# Reading an antibody interface on an OsmC family peroxiredoxin

The target is an OsmC family peroxiredoxin from a Betaproteobacteria bacterium. Its binding site is mostly helical, with many arginines and lysines among a few hydrophobic side chains.

Target sequence: MAKVVVRKSEAEGFYTGTAGDFKIEIERGEIRSPRSIDLVLLGLGSCTIATIAHYLRRKGLPADAVDVELAAHFDEKTGAYGDFSVRLHVVDSIPPETRKVIAGIAKTCRIHRTLESALRISTELAEPSAAPGAPSI

The binder is an antibody Fv, which starts as: VH: EVQLVESGGGLVQPGGSLRLSCAASGFTFIGYTIDWVRQAPGKGLEWVADVDPNKGEIIYNQRFKGRFTLSVDRSKNTLYLQMNSLRAEDTAVYYCARTTKLQYAMDYWGQGTLVTVSS VL: DIQMTQSPSSLSASVGDRVTITCKASQDIMEELAWYQQKPGKAPKLLIYSADNLQTGVPSRFSGSGSGTDFTLTISSLQPEDFATYYCQQVLLYPWTFGQGTKVEIK

In silico complex, binder last:
């Protein structure tokens, strides 16, 4: 089970995102930090490149032979990001038949599949601060 | 309840055409493709084509040399497989199946419709 | 195209036996493999996805294993209702391809 927490930071105007022992700072105005869509694309890109690297290592090929460029188009009519695109930049030393396989492997990463699935997102209010005398804010 | 119901099979002469239908109900298409798979009498399974009904993306097995065309009518939740220039080797039961994009697995299959191509 | 070769083509076994069916891919498909069961006159039924994940509602006597090119479907204790033909399918690269099938007959 993957779990992250995003909380108000001690720094004014910032939030701290925590995933296990790792932290990322998120600015409320998104000027001095990645935007929410950037974090989604970085998650997809990270998954994509790791999946391809795993395959290349199994083949005895350079695991760092691929860079991934990602984009998402905001559709003003729907008010949502659609048309996610993934562009793979493969070094010339990779054989043509392996390039075809790399393209196929890119879409097998877990995040790619998850984003294309029928996701369920549940939102609930947590219990009010449970202890008597809990901080009011 | 998820249902996929194929229809349109029958006897046809070589060189003829048939249009198969796959009526889908009980689920939304988001996160799925709908696949056509055929099985000749006493033989194994052969993948024909699929479509992502939401994106309109269609991918064909090139073995059919452009003779088969897949289309979707979203208003009827029905997919069509147009088969032209039919040959004896196209004799098979044609199934439609739902494939999850999360698992790339065909988790529901229709009961199939028989196509017989006989001279 | 990626070729999928199953072994054996057929087998006979008794109720309670452990049955093993193998599937070999012509190239590395990682874990992108599904197993199906087909009874006579019926459509196939999904058993295993992603090489080793049991589909909901499938009895726990079915299990899958393998990665790369060599895959195995195991029925730990064969039951009378397991009389069927079993197919593997690769789902790494289009066109999707199936093994030729393994017919399991109950003695």
């Amino acid at each position: 089970m993957a779990k992250v927490v995003v909380r108000k930071s001690e720094a004014e105007g910032f939030y701290t995102g925590t995933a296990g022992d790792f932290k990322i700072e998120i600015e409320r105005g998104e000027i001095r930090s990645p935007r929410s869509i950037d974090l989604v694309l970085l998650g997809l890109g990270s998954c994509t490149i790791a999946t391809i690297a795993h395959y290349l290592r199994r083949k005895g090929l350079p695991a760092d032979a691929v860079d991934v460029e990602l984009a998402a188009h905001f559709d003003e009519k729907t008010g949502a990001y659609g048309d996610f695109s993934v562009r793979l930049h493969v070094v010339d030393s990779i054989p043509p038949e392996t390039r075809k396989v790399i393209a196929g492997i890119a879409k097998t990463c877990r995040i790619h599949r998850t984003l294309e699935s029928a996701l369920r997102i549940s939102t609930e209010l947590a219990e009010p601060s449970a202890a008597p005398g809990a901080p009011s804010i | 309840e998820v249902q996929l119901v194929e229809s349109g099979g029958g006897l046809v002469q070589p060189g003829g055409s048939l249009r198969l239908s796959c009526a889908a109900s009980g689920f939304t298409f988001i996160g799925y493709t709908i696949d056509w798979v055929r099985q000749a009498p006493g033989k194994g399974l052969e993948w024909v084509a699929d479509v992502d009904p939401n994106k309109g993306e269609i991918i064909y097995n090139q073995r059919f040399k452009g003779r088969f065309t897949l289309s979707v009518d979203r208003s009827k939740n029905t997919l069509y497989l147009q088969m032209n220039s039919l040959r004896a080797e196209d004799t098979a039961v044609y199934y439609c199946a739902r494939t999850t994009k999360l698992q790339y697995a065909m988790d529901y299959w229709g009961q199939g419709t028989l196509v017989t191509v006989s001279s | 195209d990626i070729q999928m070769t199953q072994s054996p083509s057929s087998l006979s076994a008794s109720v309670g036996d452990r049955v093993t069916i193998t599937c070999k891919a012509s190239q590395d498909i990682m874990e992108e493999l599904a197993w199906y069961q087909q009874k006579p006159g019926k459509a196939p039924k999904l058993l295993i996805y992603s090489a080793d994940n049991l589909q909901t509602g499938v009895p726990s006597r079915f299990s899958g294993s393998g990665s790369g090119t060599d895959f195995t479907l195991t029925i730990s204790s064969l039951q009378p209702e397991d009389f069927a033909t079993y197919y593997c399918q690769q789902v790494l690269l289009y066109p999707w391809t199936f093994g030729q099938g393994t017919k399991v007959e109950i003695k």

All structures and binding outcomes here come from computation, and none has been measured. Numbering runs sequentially along each chain, and binder residues are always marked heavy or light. Each mutant is built on, and compared with, the best design so far, called the incumbent.

## 1. Light M30L

Q: Light M30, in CDR-L1, rests against target Y55 and I105. How does predicted affinity change with light M30L?

A: It holds about steady, and the incumbent stays. Leucine keeps the contact with target I105 but loses Y55, suggesting that a different hydrophobic side chain can serve here.

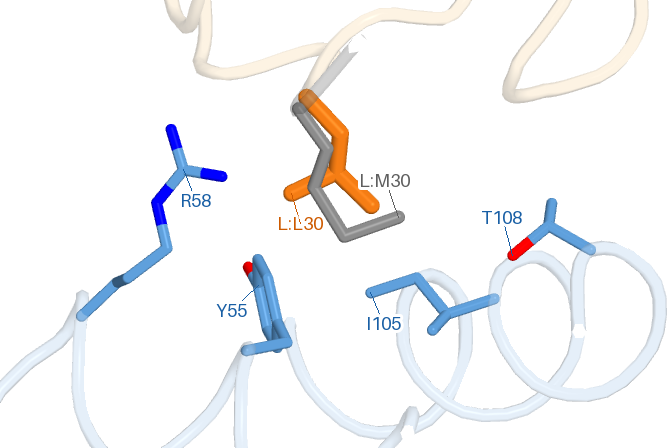
Light M30L beside target Y55, R58, I105 and T108, with the old side chain gray, the new one orange and target residues blue. Here and below, any dashes link polar atoms that lie close in one sampled model; a bond that most other predictions lack is treated as absent in the text.

## 2. Light E32I

Q: Light E32, in CDR-L1, touches target T108 and forms a salt bridge with R113. Can light E32I out-bind the incumbent?

A: No, it is predicted to fall far short and is dropped. The mutant has no reliable modelled pose. Isoleucine cannot pair with arginine's positive charge, so the lost salt bridge is the likely cost.

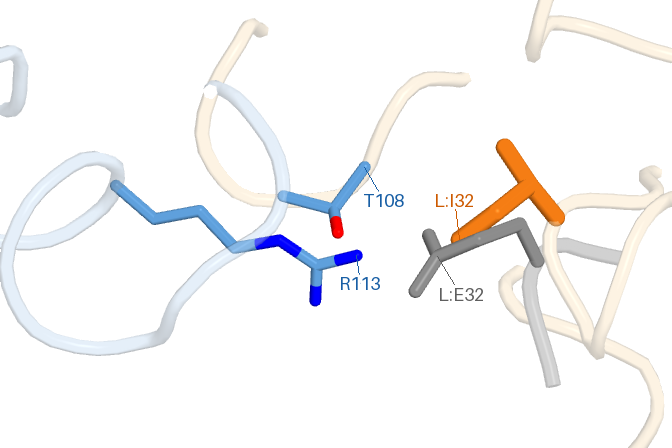
Light E32I with target T108 and R113.

## 3. Light M30E

Q: What happens to binding when light M30E puts a glutamate in place of the methionine lying against target Y55 and I105?

A: Binding probably deteriorates, so methionine stays. The complex cannot be modelled with confidence. Since leucine is tolerated, the trouble is plausibly a charge placed against a hydrophobic patch.

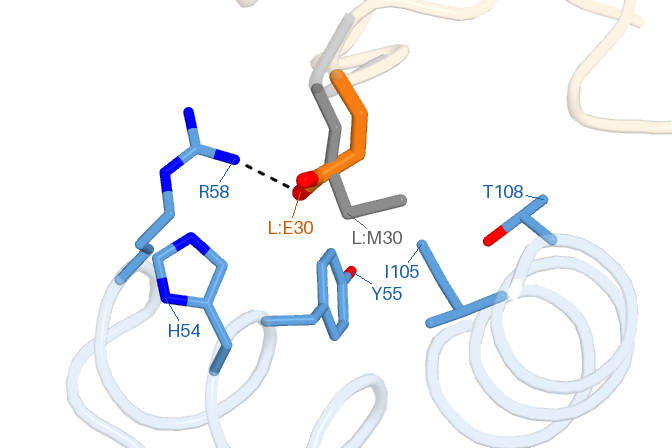
Light M30E among target H54, Y55, R58, I105 and T108.

## 4. Light S50E

Q: Light S50, in CDR-L2, only grazes target R113. What would you expect from light S50E?

A: Expect stronger binding, probably, and this mutant becomes the incumbent. The glutamate forms salt bridges with target R110 and R113. It appears to supply both the reach and the negative charge that serine lacks.

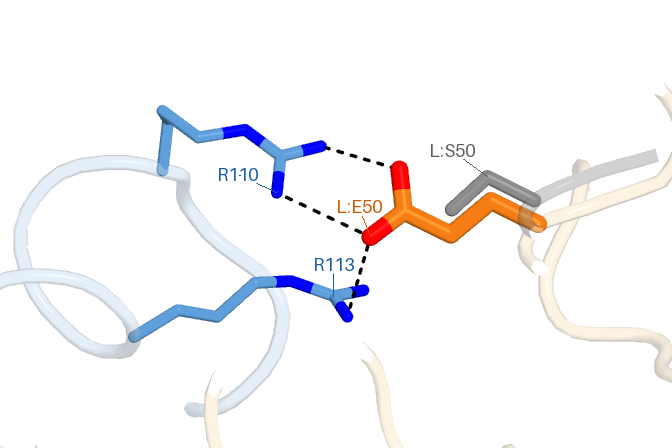
Light S50E with target R110 and R113.

## 5. Light E50D

Q: Light E50 now pairs with target R110 and R113. Does light E50D, an acid one carbon shorter, hurt or help?

A: It hurts predicted binding, and glutamate is retained. Aspartate still makes both salt bridges, so the contacts alone do not explain the loss. Perhaps the shorter side chain meets the arginines with poorer geometry.

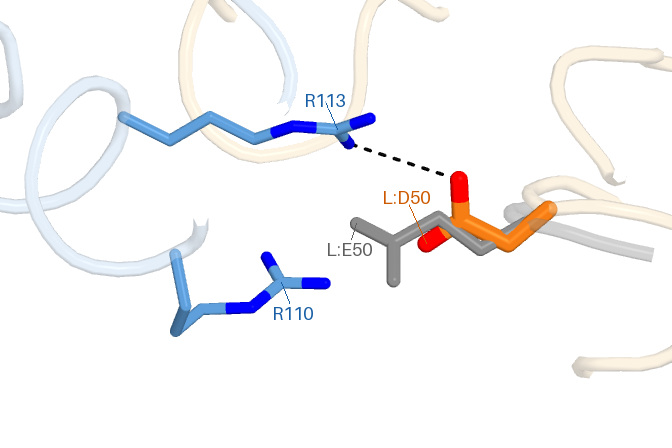
Light E50D with target R110 and R113.

## 6. Heavy K55N and light M30N

Q: Heavy K55, in CDR-H2, forms a salt bridge with target E116, while light M30 lies against target Y55 and I105. Would heavy K55N with light M30N disrupt binding?

A: Yes, severely, according to the prediction, and neither mutation is kept. No dependable pose emerges. One asparagine removes a charge partner and the other brings a polar amide to a hydrophobic patch, so either or both could be responsible.

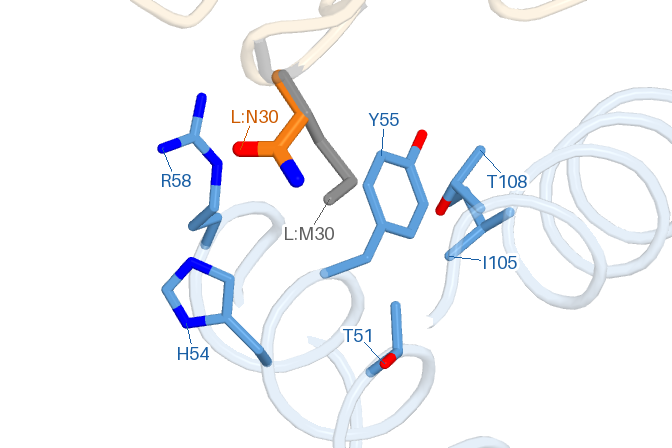
Light M30N, overlaid on the earlier design's pose, near target H54, Y55, R58 and I105.

## 7. Light V91I and light L93M

Q: In CDR-L3, light V91 just brushes target K107, and light L93 sits against target V101. How does predicted affinity respond to light V91I with light L93M?

A: It falls, and the incumbent stands. Light I91 makes no consistent target contact, while light M93 still meets target V101. Elsewhere, light D28 gains a backbone hydrogen bond to target Y55, and light M30 reaches target T108. Heavy D52 no longer sits near the like charge of target E116, and heavy L102 loses target S117.

Several of these shifts look favorable, so the contacts give no clear explanation, and neither mutation can be singled out.

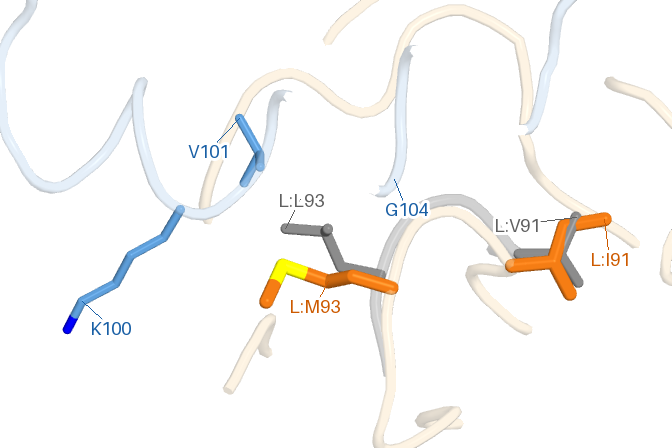
Light V91I and light L93M with target K100, V101 and G104.

## 8. Light D28L

Q: Light D28, in CDR-L1, touches target Y55 and forms a salt bridge with R58. Can light D28L out-bind the incumbent?

A: Yes, in the prediction it can, and it takes over. Leucine lies against target Y55, R58 and K59. Light M30 gains target H54 and R58 but leaves I105, heavy Y104 gains target T108, and light L93 loses target V101.

Arginine and lysine carry their charges on long hydrocarbon stems. Together with a tyrosine ring, those stems may offer a surface where nonpolar packing is worth more than the salt bridge it replaces.

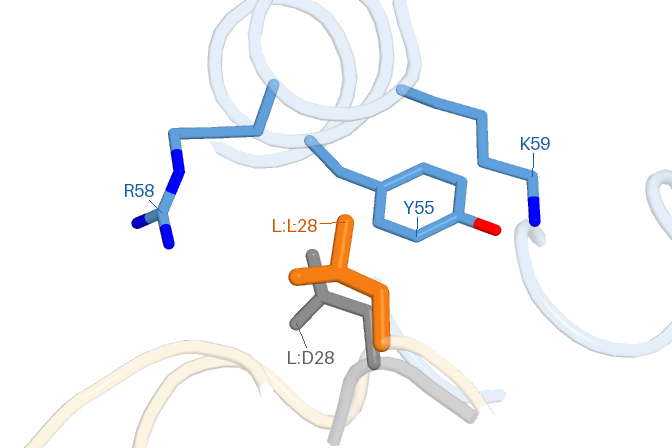
Light D28L with target Y55, R58 and K59.

## 9. Heavy K101N

Q: Heavy K101, in CDR-H3, lies along target E116 and pairs with its charge. What happens to binding when the binder carries heavy K101N?

A: Predicted binding deteriorates sharply, so lysine stays. The mutant cannot be placed confidently on the target. Asparagine is both shorter and neutral, so the cause could be lost packing, lost charge or both.

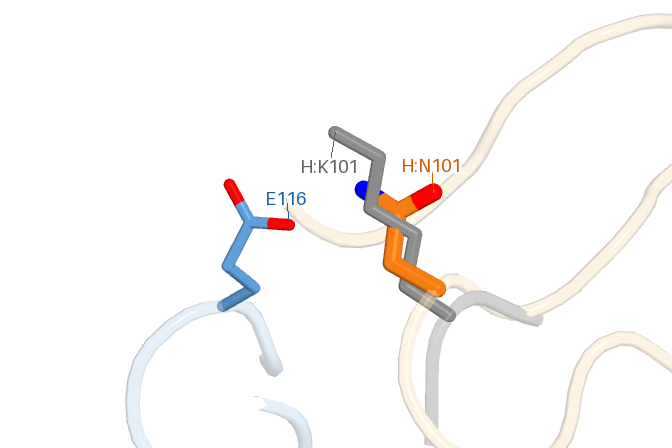
Heavy K101N, overlaid on the earlier design's pose, beside target E116.

## 10. Heavy K101L and light E50S

Q: Heavy K101 pairs with target E116, and light E50 with target R110 and R113. What would you expect from heavy K101L together with light E50S?

A: Expect much weaker binding, and the incumbent is unchanged. There is no trustworthy pose to inspect. Restoring serine undoes an earlier gain, and leucine cannot form a salt bridge. Both may contribute, but this pair cannot tell us how leucine would fare alone.

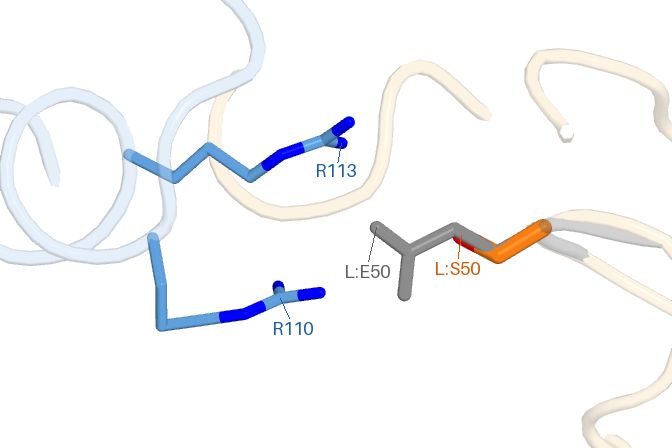
Light E50S, overlaid on the earlier design's pose, with target R110 and R113.

## 11. Heavy L102K

Q: Heavy L102, in CDR-H3, nestles against target R113 and S117 and makes a backbone hydrogen bond to that arginine. Does heavy L102K hurt or help?

A: It hurts predicted binding badly and is set aside. No convincing pose is found. Lysine would bring a positive charge beside target R113 while giving up leucine's branched hydrophobic shape, and either change could spoil the fit.

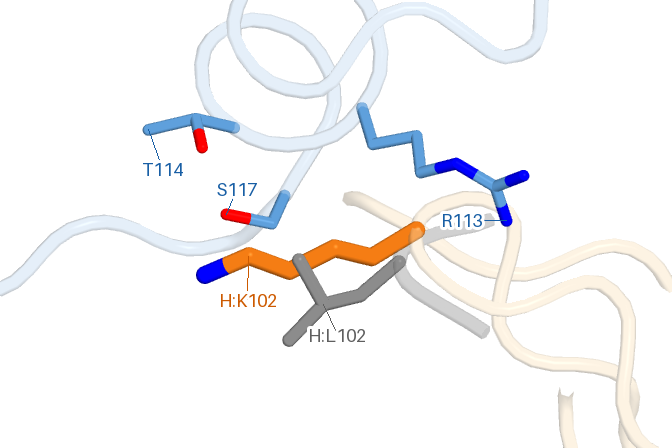
Heavy L102K, overlaid on the earlier design's pose, with target R113, T114 and S117.

## 12. Heavy K55R and light L28I

Q: Heavy K55 pairs with target E116, and light L28 rests on target Y55, R58 and K59. Would heavy K55R with light L28I disrupt binding?

A: Yes, the predicted loss is large, and both mutations are discarded. The pose is too uncertain to show why. Each mutation preserves chemical class but alters shape, since arginine has a broader tip and isoleucine branches nearer the backbone. At least one of these positions seems sensitive to such details.

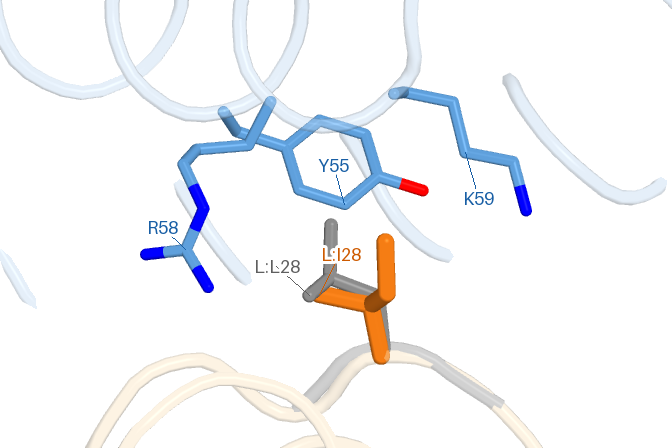
Light L28I, overlaid on the earlier design's pose, with target Y55, R58 and K59.

## 13. Light L28M

Q: Consider light L28 again, against target Y55, R58 and K59. What does light L28M do to predicted affinity?

A: It stays about level, so leucine remains. Methionine touches the same target residues, and light L93 regains target V101. A flexible hydrophobic side chain apparently covers this surface about as well.

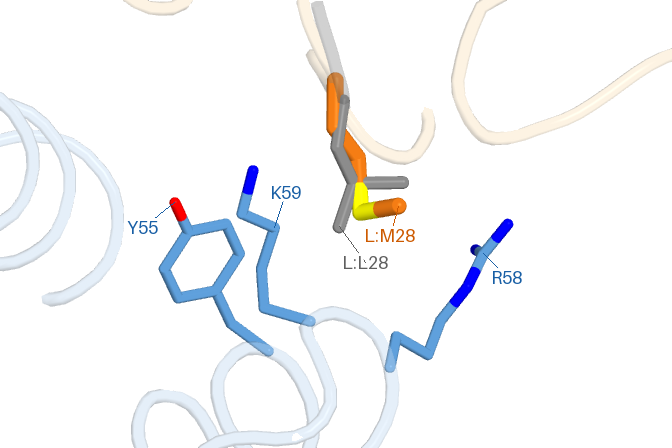
Light L28M with target Y55, R58 and K59.

## 14. Heavy Y104R and light Y94K

Q: Heavy Y104, in CDR-H3, contacts target T108 and R113 and hydrogen-bonds to the backbone of target K107. Light Y94, in CDR-L3, has no consistent target contact. Can heavy Y104R with light Y94K out-bind the incumbent?

A: Yes, the pair is predicted to bind better and is carried forward. Heavy R104 lies against target R113 despite their like charges, while light K94 finds no steady partner. Light S67, in the framework, gains a backbone hydrogen bond to target R58, and light L93 recovers target V101. Meanwhile, heavy K101 loses its salt bridge to target E116, heavy L102 loses target S117, and light L28 loses target K59.

These contacts do not readily explain the gain. Arginines can stack, and the scattered changes suggest that the binder settles a little differently, but neither mutation can be credited alone.

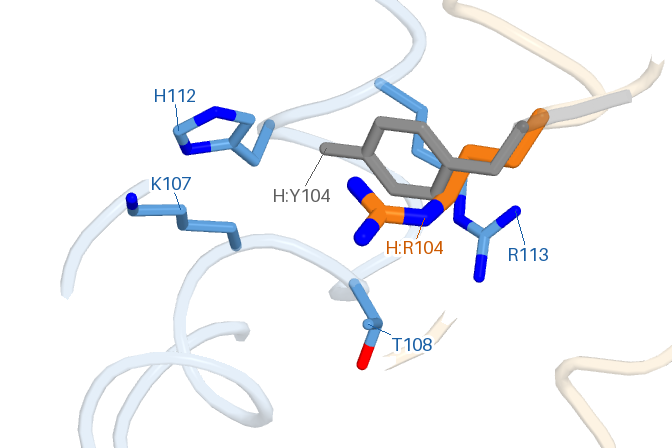
Heavy Y104R with target K107, T108, H112 and R113.

## 15. Light L92S

Q: Light L92, in CDR-L3, presses against target I105. What happens to binding with light L92S?

A: Binding is predicted to deteriorate greatly, and leucine is kept. Modelling yields no reliable pose. Small, polar serine probably leaves the hydrophobic side chain of target I105 poorly covered.

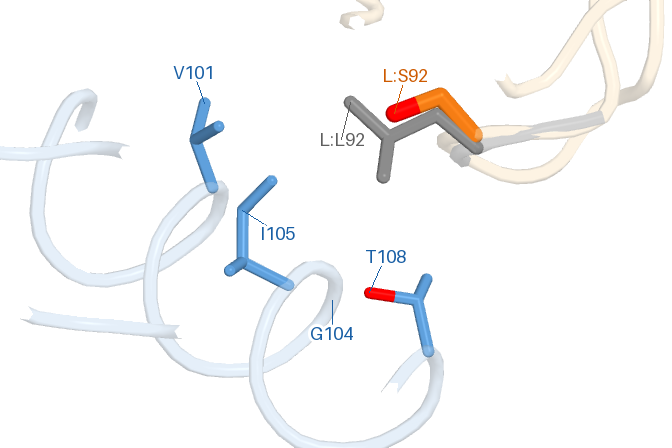
Light L92S, overlaid on the earlier design's pose, with target V101, G104, I105 and T108.

## What the target asks of a binder

The best design overall is mutant 14, carrying heavy Y104R and light D28L, S50E and Y94K. It is predicted to bind far better than the start, with moderate confidence in its modelled interface.

Final sequence: VH: EVQLVESGGGLVQPGGSLRLSCAASGFTFIGYTIDWVRQAPGKGLEWVADVDPNKGEIIYNQRFKGRFTLSVDRSKNTLYLQMNSLRAEDTAVYYCARTTKLQRAMDYWGQGTLVTVSS VL: DIQMTQSPSSLSASVGDRVTITCKASQLIMEELAWYQQKPGKAPKLLIYEADNLQTGVPSRFSGSGSGTDFTLTISSLQPEDFATYYCQQVLLKPWTFGQGTKVEIK

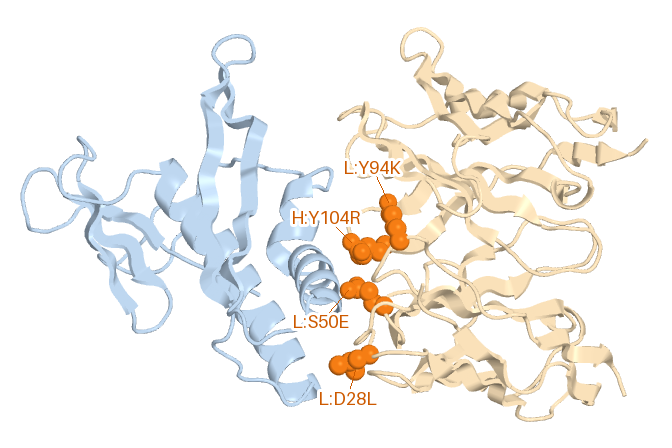
The whole final complex, with the target pale blue, the binder pale orange and side chains that differ from the start as orange spheres.

The predictions favor glutamates facing target R110 and R113: light E50 pairs with both, and light E32 with the latter. Around target R58, they favor leucine or methionine at light 28, while light E31 supplies a salt bridge and light S67 supplies hydrogen bonds in the final model. Methionine or leucine suits light 30, and leucines at light 92 and 93 cover target I105 and V101.

On the heavy chain, the predictions favor keeping heavy K55 and K101 beside target E116, and heavy L102 against target R113. Heavy I30 touches target A118 but is untested. Heavy R104 is supported only in company with light K94.

The changes to avoid, by these predictions, are isoleucine at light 32, a shorter acid at light 50, an acid at light 30, a small polar residue at light 92, asparagine at heavy 101 and lysine at heavy 102. Although this site is rich in positive charge, it appears to reward acids at particular positions and well-fitted hydrophobic side chains at others.